# Designing a minibinder against a TA06 hydrogenase

A binder at this site has to cover a patch of aliphatic side chains while accommodating the charged groups and exposed loop backbone around it. The target is a hydrogenase sequence, possibly a single domain, from Bacteria division TA06, and the binder is a helical protein of 93 residues. All structures and effects here come from a predictive model, and real binding may differ.

Target sequence: MRGKVDEILDRYDGGQEVLVPILQDISEEFNWLPADVLVRISQAKRIPIEHIVRIATFYKSFSLVPRGKHIITVCLGTACHVKGAGRILDRFERELDIKVGETTPDMQFTLQGVRCIGCCGLSPVITIGDDLYGKLNAADAVALLDRYKD

Starting binder: GKLEEIIEIAKRVYGEEFDSFLENYYEYLEDYFDYEFLRRLAAIVNVYGLYGEGAEELIKALKILEEFVEEKGYNELARYVEEAIKDIEEILQ

A model of the two together, with the target as the first chain:
Amino acid sequence: MRGKVDEILDRYDGGQEVLVPILQDISEEFNWLPADVLVRISQAKRIPIEHIVRIATFYKSFSLVPRGKHIITVCLGTACHVKGAGRILDRFERELDIKVGETTPDMQFTLQGVRCIGCCGLSPVITIGDDLYGKLNAADAVALLDRYKD
Amino acid sequence: GKLEEIIEIAKRVYGEEFDSFLENYYEYLEDYFDYEFLRRLAAIVNVYGLYGEGAEELIKALKILEEFVEEKGYNELARYVEEAIKDIEEILQ
Repeated sequence: MRGKVDEILDRYDGGQEVLVPILQDISEEFNWLPADVLVRISQAKRIPIEHIVRIATFYKSFSLVPRGKHIITVCLGTACHVKGAGRILDRFERELDIKVGETTPDMQFTLQGVRCIGCCGLSPVITIGDDLYGKLNAADAVALLDRYKD
Repeated sequence: GKLEEIIEIAKRVYGEEFDSFLENYYEYLEDYFDYEFLRRLAAIVNVYGLYGEGAEELIKALKILEEFVEEKGYNELARYVEEAIKDIEEILQ
């Protein structure tokens, strides 16, 4: 970790103006922004830690905690819940052997629920990354995971 | 209660941006303090704690967060917070 971080830092001359590219390279290498790495960026580039945190939380693509390569989001809004989103979520938890909010040990999937995706006519709705899938039963939802494995 | 303590931690971490959020969404805060919000908040407190300024106060904040996420059943997040506390305590020594 330390050696790769130093390589990334050496690619960029400057301070705050090069912060976003640095964070992008860190995120690409590690799939998240480790806390100790952010502190090192602050020290090496003399960027206030508060600014680094503000930028790291502003961009949706950055994560301050480990996240899987593919983010599975199950809509748990009222319409989706009535149409079986809970069973889809439960099935994902069993198939991936994780709880909602957790990431698989192989770092392939993060499972999450949200209250509303805004696609009530397509209930039940999930997303995997940027891909939206509607009107699924639990078996069809889990079968989608094969499209995203290696 | 614990919600009010979480609000104070969020104010400390986000500053003026969270104050603006509070003005617009105060009535919905429990719905917004879901797993992702708490996970992000815990991560930010960890960053500040490892940075070193005010680390003792930040450990207190993480202990409050740990209790709150345990009450919610967020076990992975609770382990993350527990490890963050240990990491910050090592720096203080």

At the outset, binder helix 3 makes most of the contacts, lying across target A35, L38, I49, V53, L64 and V65. Each step makes substitutions in the binder and is compared with the baseline, the best design up to that point.

## Step 1

Problem: What follows from F33Y+Y51A, in a loop and in helix 3?

Solution: Predicted affinity increases, and both substitutions enter the baseline. F33 has no stable contact, whereas Y33 lies against target R115 and hydrogen-bonds to its backbone. A51 keeps target I49 but gives up V39. Binder Y32 also gains target L76, L89 and V100, so better loop packing may contribute, though neither substitution is isolated.

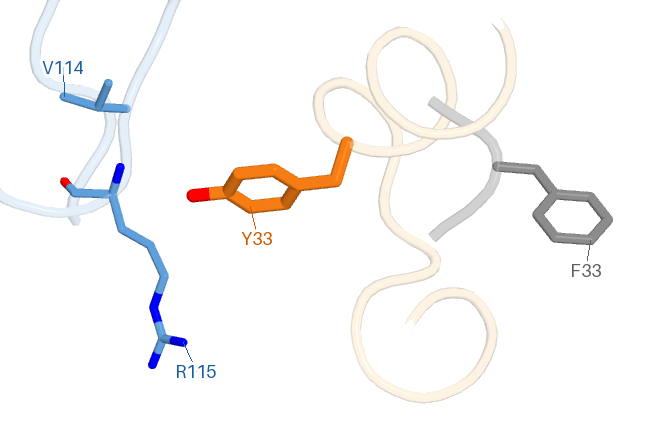
F33Y near target V114 and R115, with the old side chain gray, the new one orange and target residues blue. These views use one predicted model apiece and draw its polar contacts as dashes; some don't hold up in repeat predictions, and the text doesn't count them.

## Step 2

Problem: How does the binder respond to E17D+N46V+Y74E?

Solution: The combination is predicted to be deleterious and is discarded. In helix 2, the shorter D17 retains the salt bridge to target R54 but no longer packs against it. V46, like N46, only grazes target A35, and E74 loses a faint contact with target E102. Binder Y32 also loses its hydrophobic partners, so reduced packing is a plausible cause.

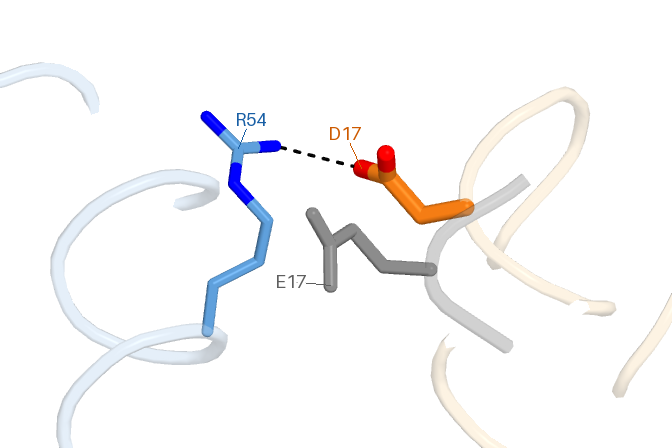
E17D beside target R54.

## Step 3

Problem: Y14L+Y33D+I44L alters helix 1, a loop and helix 3. What is the effect?

Solution: Predicted affinity increases, making this the baseline. The contacts do not explain why. Position 14 has no lasting target contact in either form, D33 loses target R115, and L44 merely brushes target V53 where I44 rested on V53 and T57. The packing of binder Y32 disappears too.

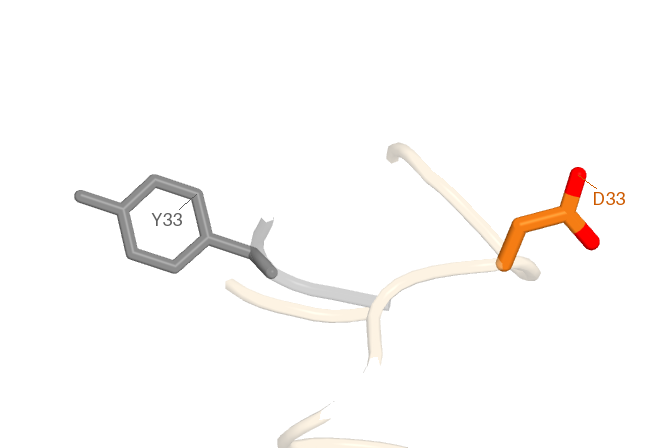
Y33D, with no target residue near enough to be drawn.

## Step 4

Problem: Does the isomer swap L50I in helix 3 matter?

Solution: It does: predicted affinity decreases, and L50 stays. Leucine lies against target A35 and D36, while isoleucine meets V39 instead. Binder V47 gains target L38, but this does not compensate. Isoleucine branches closer to the backbone, which probably suits this surface and the helix less well.

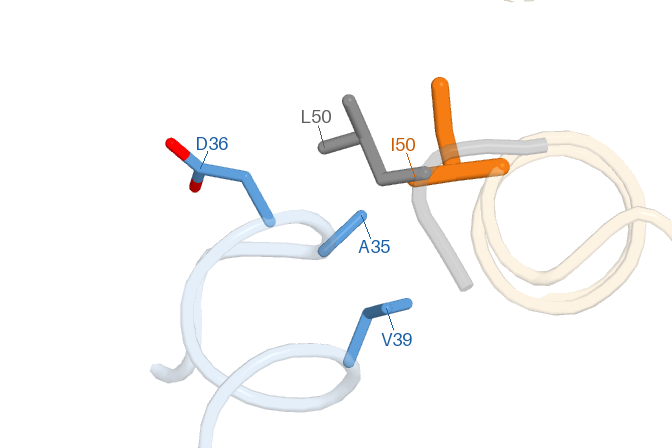
L50I with target A35, D36 and V39.

## Step 5

Problem: What does R39H in helix 3 do on its own?

Solution: It is predicted to be beneficial and is adopted. H39 keeps the contact with target V65 but loses arginine's hydrogen bonds to the backbone of target P66 and G101. Meanwhile, binder D31 forms a backbone hydrogen bond with target R115, and binder Y32 settles against target Q112 and V114. The compact ring may let this loop seat better.

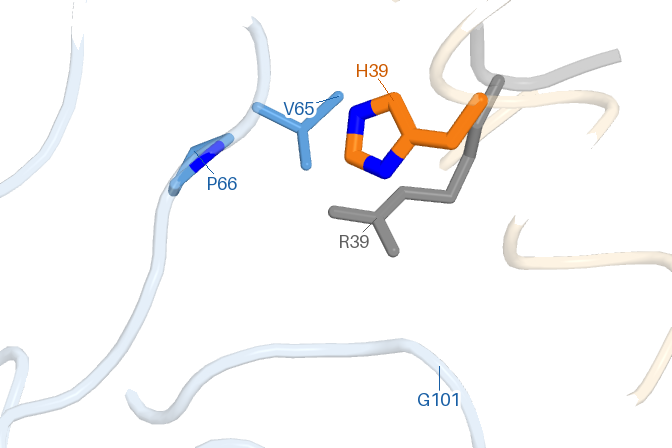
R39H with target V65, P66 and G101.

## Step 6

Problem: S20E+N75K adds charges to helices 2 and 5. How does it fare?

Solution: Predicted affinity decreases, so the baseline stands. Neither original residue has a persistent target contact. E20 now lies against target R54 and forms a salt bridge, while K75 just reaches target E102. These contacts do not account for the decline, although exposed ion pairs often yield little because both partners must shed water.

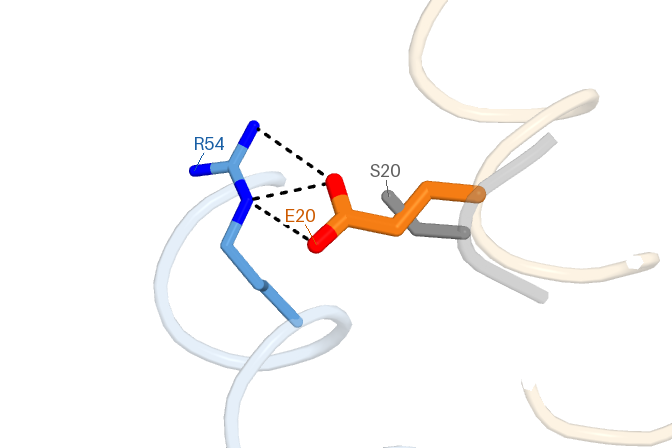
S20E beside target R54.

## Step 7

Problem: What is the result of E27A+Y32W+Y35F?

Solution: The set is predicted to be deleterious and is dropped. A27 cannot keep the salt bridge from helix 2 to target K60. W32 loses the tyrosine's contacts with target Q112, V114 and R115, and binder D31 and D33 lose their backbone pairing with the target. F35 still covers target G101 and E102, making the loop or the salt bridge the likelier source of the loss.

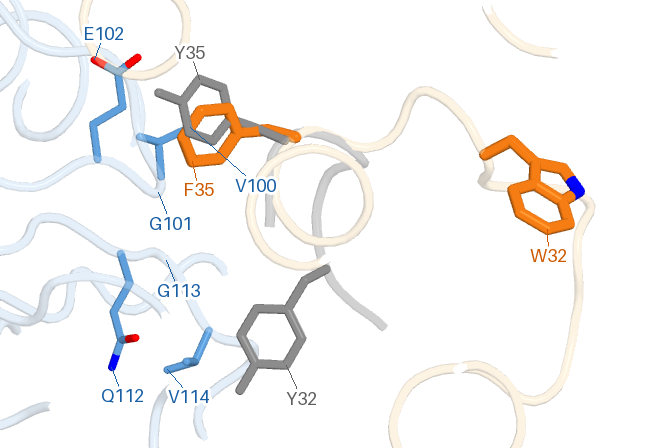
Y35F and Y32W with target V100, G101, E102, Q112, G113 and V114.

## Step 8

Problem: How does S20E+H39I compare with the baseline?

Solution: It is predicted to be neutral and is not retained. E20 again pairs with target R54, and I39 extends its packing from target V65 to P66. Binder residues 74 to 76 gain contacts with target K99 and E102, but binder N24 and Y25 lose packing on target T57, and binder D31 loses its bond to target R115. The gains and losses may cancel.

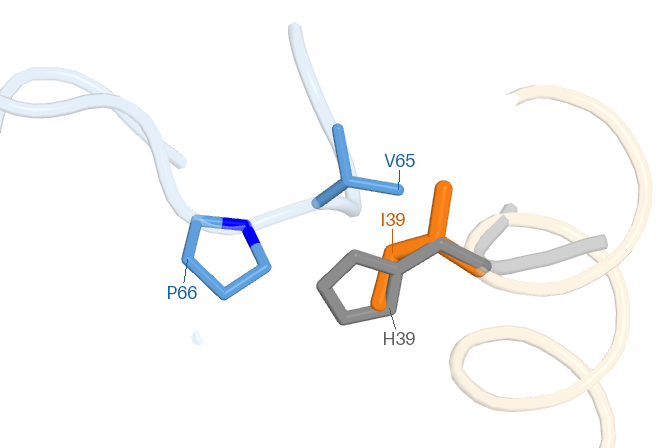
H39I with target V65 and P66.

## Step 9

Problem: A43V+A51L enlarges two alanines in helix 3. What happens?

Solution: Predicted affinity decreases sharply, and both alanines stay. In the baseline, A43 sits against target L64 and A51 against target I49. The variant has no reliable bound arrangement. Crowding is a reasonable inference, and because position 51 accommodates tyrosine in the starting design, A43V is the stronger suspect. It is not tested alone, however.

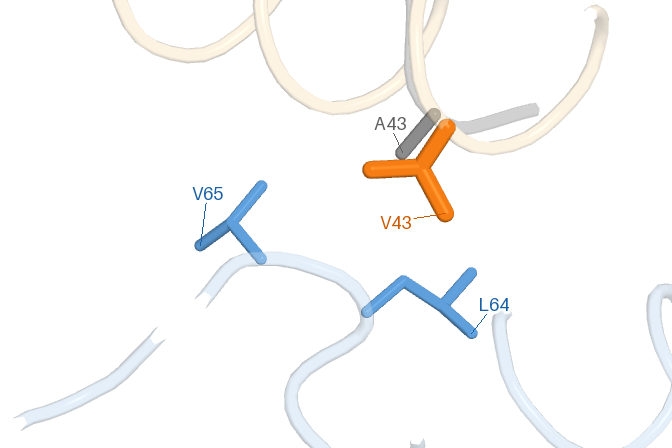
A43V with target L64 and V65.

## Step 10

Problem: What comes of N24L+Y35I+Y48N in helices 2 and 3?

Solution: The combination is predicted to be strongly deleterious and is rejected. L24 keeps target F58 but loses the packing and hydrogen bond to T57. I35 trades target E102 for V100. N48 only skims target I49 and V53, where tyrosine covered both along with E50. The binder shifts, and the Y32 contacts with target Q112 and V114 vanish. Losing the broad aromatic surfaces may matter, but the causes cannot be separated.

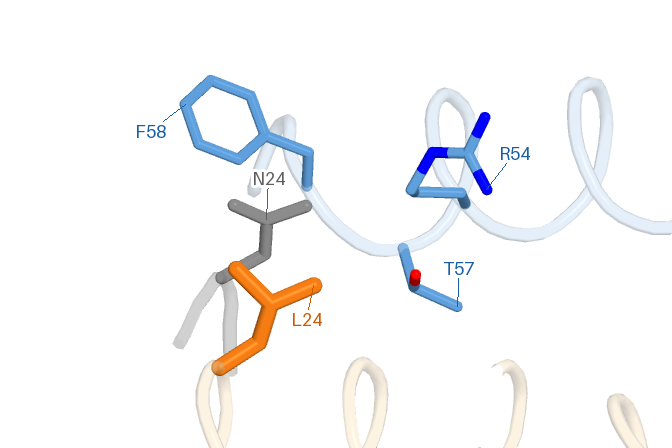
N24L with target R54, T57 and F58.

## Step 11

Problem: What is the effect of N24E alone, in helix 2?

Solution: Predicted affinity decreases, so N24 remains. Asparagine hydrogen-bonds to target T57 and nestles against T57 and F58, while glutamate hardly reaches T57. Binder Y25, Y32 and D33 lose contacts as well. A short neutral amide seems to fit here better than a longer carboxylate, which is costly to bury and cannot donate a hydrogen bond.

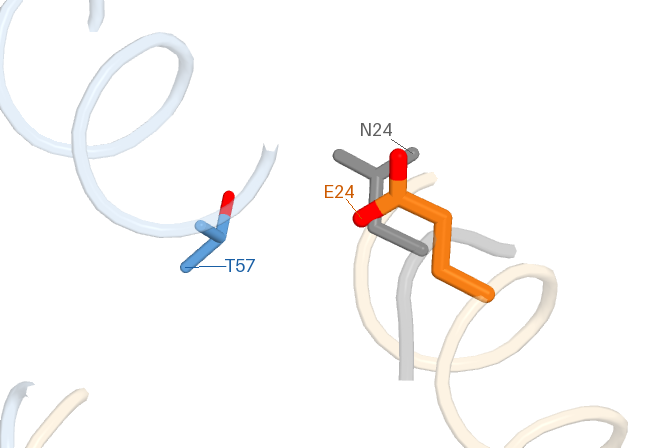
N24E beside target T57.

## Step 12

Problem: How does the design fare with Y25N+D31Y+E36W?

Solution: These substitutions are predicted to be deleterious together and are set aside. N25 loses target T57, while Y31 preserves the backbone bond to target R115. In helix 3, W36 packs against target V65, T110 and Q112 and hydrogen-bonds to Q112, but forfeits the salt bridge to target R67. The added surface apparently fails to offset the losses.

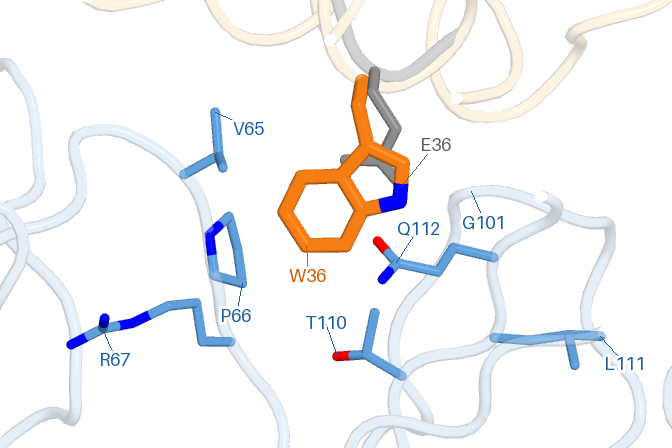
E36W with target V65, R67, T110, Q112 and their neighbours.

## Step 13

Problem: E27D+H39Q+V47L makes fairly conservative swaps. What do they do?

Solution: Predicted affinity decreases, leaving the baseline unchanged. The shorter D27 loses the salt bridge to target K60, while Q39 still meets target V65. L47 keeps target A35 and I49 but exchanges V53 for L38. Binder N24, Y32 and D33 also lose contacts. The larger leucine may alter how helix 3 sits, though its effect is not isolated.

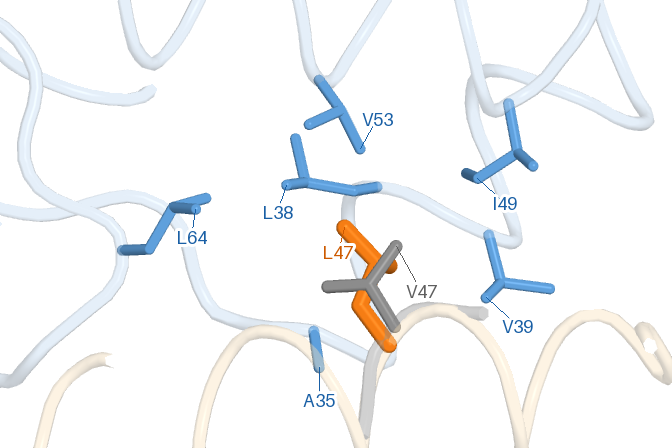
V47L among target A35, L38, V39, I49, V53 and L64.

## Step 14

Problem: What does V47K in helix 3 do?

Solution: It is predicted to be severely deleterious, and V47 stays. Valine sits among target A35, I49 and V53, whereas the lysine variant cannot be placed on the target with confidence. Forcing a long, charged side chain into this nonpolar hollow is the likely cause.

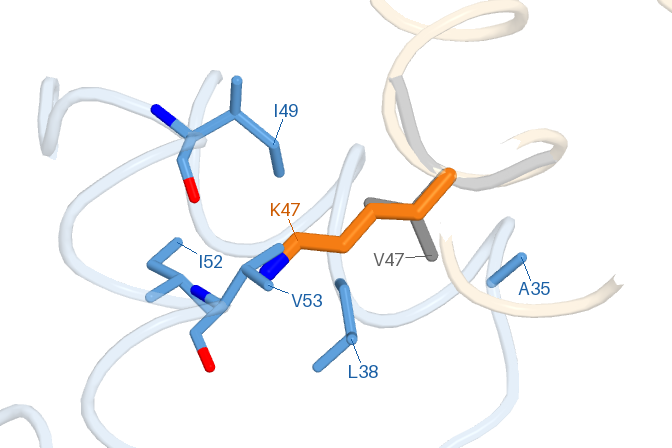
V47K laid onto the baseline pose, among target A35, L38, I49, I52 and V53.

## Step 15

Problem: What is the outcome of L29R+D33E+N46D?

Solution: Predicted affinity decreases, and none is kept. R29 loses a marginal contact with target R115, and E33 loses the hydrogen bonds that D33 makes to the target G113 backbone in the current baseline. D46 sits closer to target A35, but binder N24, Y25 and D31 lose contacts. Weaker anchoring of helix 2 and the loop may be responsible.

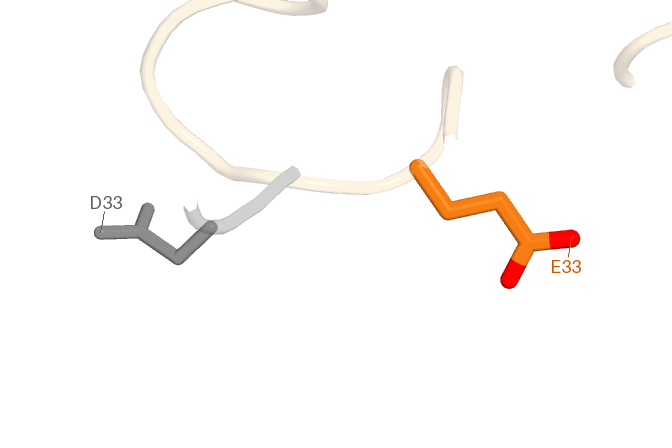
D33E, with no target residue within drawing range.

## Step 16

Problem: How does E30Y+D33Y+E76S, which removes three acidic side chains, affect the design?

Solution: The set is predicted to be beneficial and becomes the baseline. Y30, like E30, is only loosely in touch with target R115. Y33 keeps the backbone pairing with target G113 and adds packing against L76, V100 and G113. In helix 5, S76 hydrogen-bonds to target E102, replacing a carboxylate that could repel it. Both the added packing and the charge relief may help.

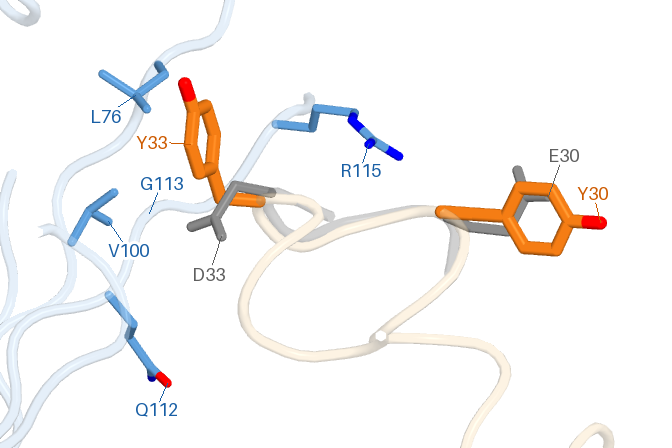
D33Y and E30Y with target L76, V100, Q112, G113 and R115.

## Step 17

Problem: What follows from D31I+E36P+H39K, in the loop and helix 3?

Solution: Predicted affinity increases, and the substitutions are carried forward. I31 loses the backbone bond to target R115, P36 loses target Q112, and K39 stays against target V65. The binder shifts: N24 and Y25 leave target T57, F21 meets target V53 and R54, and E27 forms a salt bridge with target R115. Any benefit probably lies in this repositioning, since the substituted residues gain no contacts.

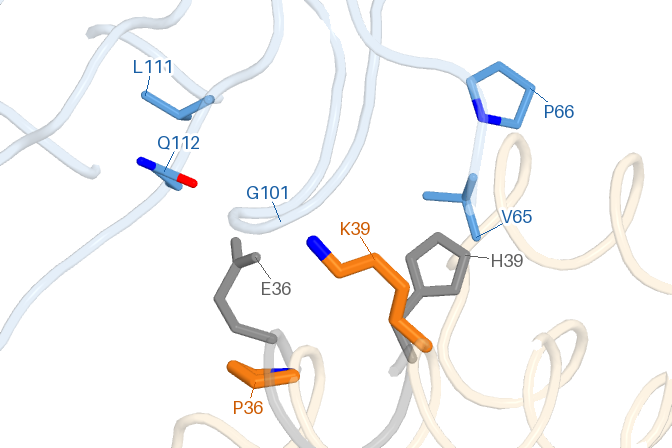
H39K and E36P with target V65, P66, G101, L111 and Q112.

## The best design

The step 17 design is the best overall, with a confidently modelled interface and predicted affinity far above the start. Its net substitutions are Y14L+E30Y+D31I+F33Y+E36P+R39K+I44L+Y51A+E76S.

Final binder: GKLEEIIEIAKRVLGEEFDSFLENYYEYLYIYYDYPFLKRLAALVNVYGLAGEGAEELIKALKILEEFVEEKGYNSLARYVEEAIKDIEEILQ

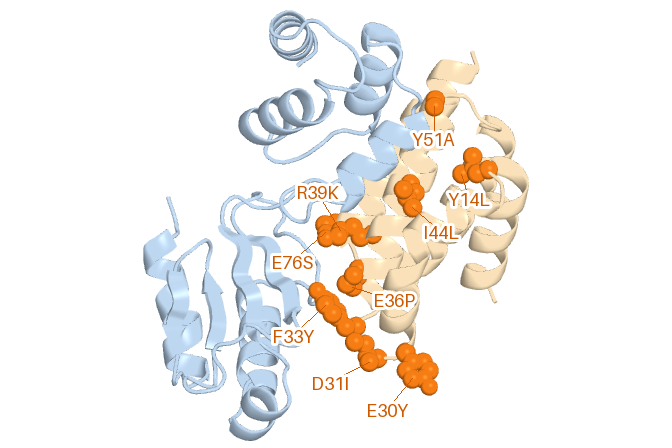
The final complex, with the target pale blue, the binder pale orange and side chains that differ from the start as orange spheres.

## What this target wants

The predictions favor a closely fitted nonpolar face on binder helix 3. V47 supplies a compact hydrophobic group against target A35 and I49, and L50 suits target A35 and D36 better than isoleucine does. Alanines at 43 and 51 against target L64 and I49, and aromatic Y48 across target I49, E50 and V53, are also favored, though the evidence comes from combined substitutions.

Around this face, the best model uses binder aromatics: F21 on target V53 and R54, Y33 on V100 and G113, Y35 on G101 and E102, and Y80 on W32, V65 and P66. Binder position 39 reaches target V65 with varied side chains, and the leading designs use histidine or lysine. Small, polar S76 suits target E102, while binder E27 pairs with target R115.

The predictions disfavor lysine at binder position 47, enlarging both alanines together, and glutamate at 24. They also give no support for adding glutamate at 20 simply to pair with target R54.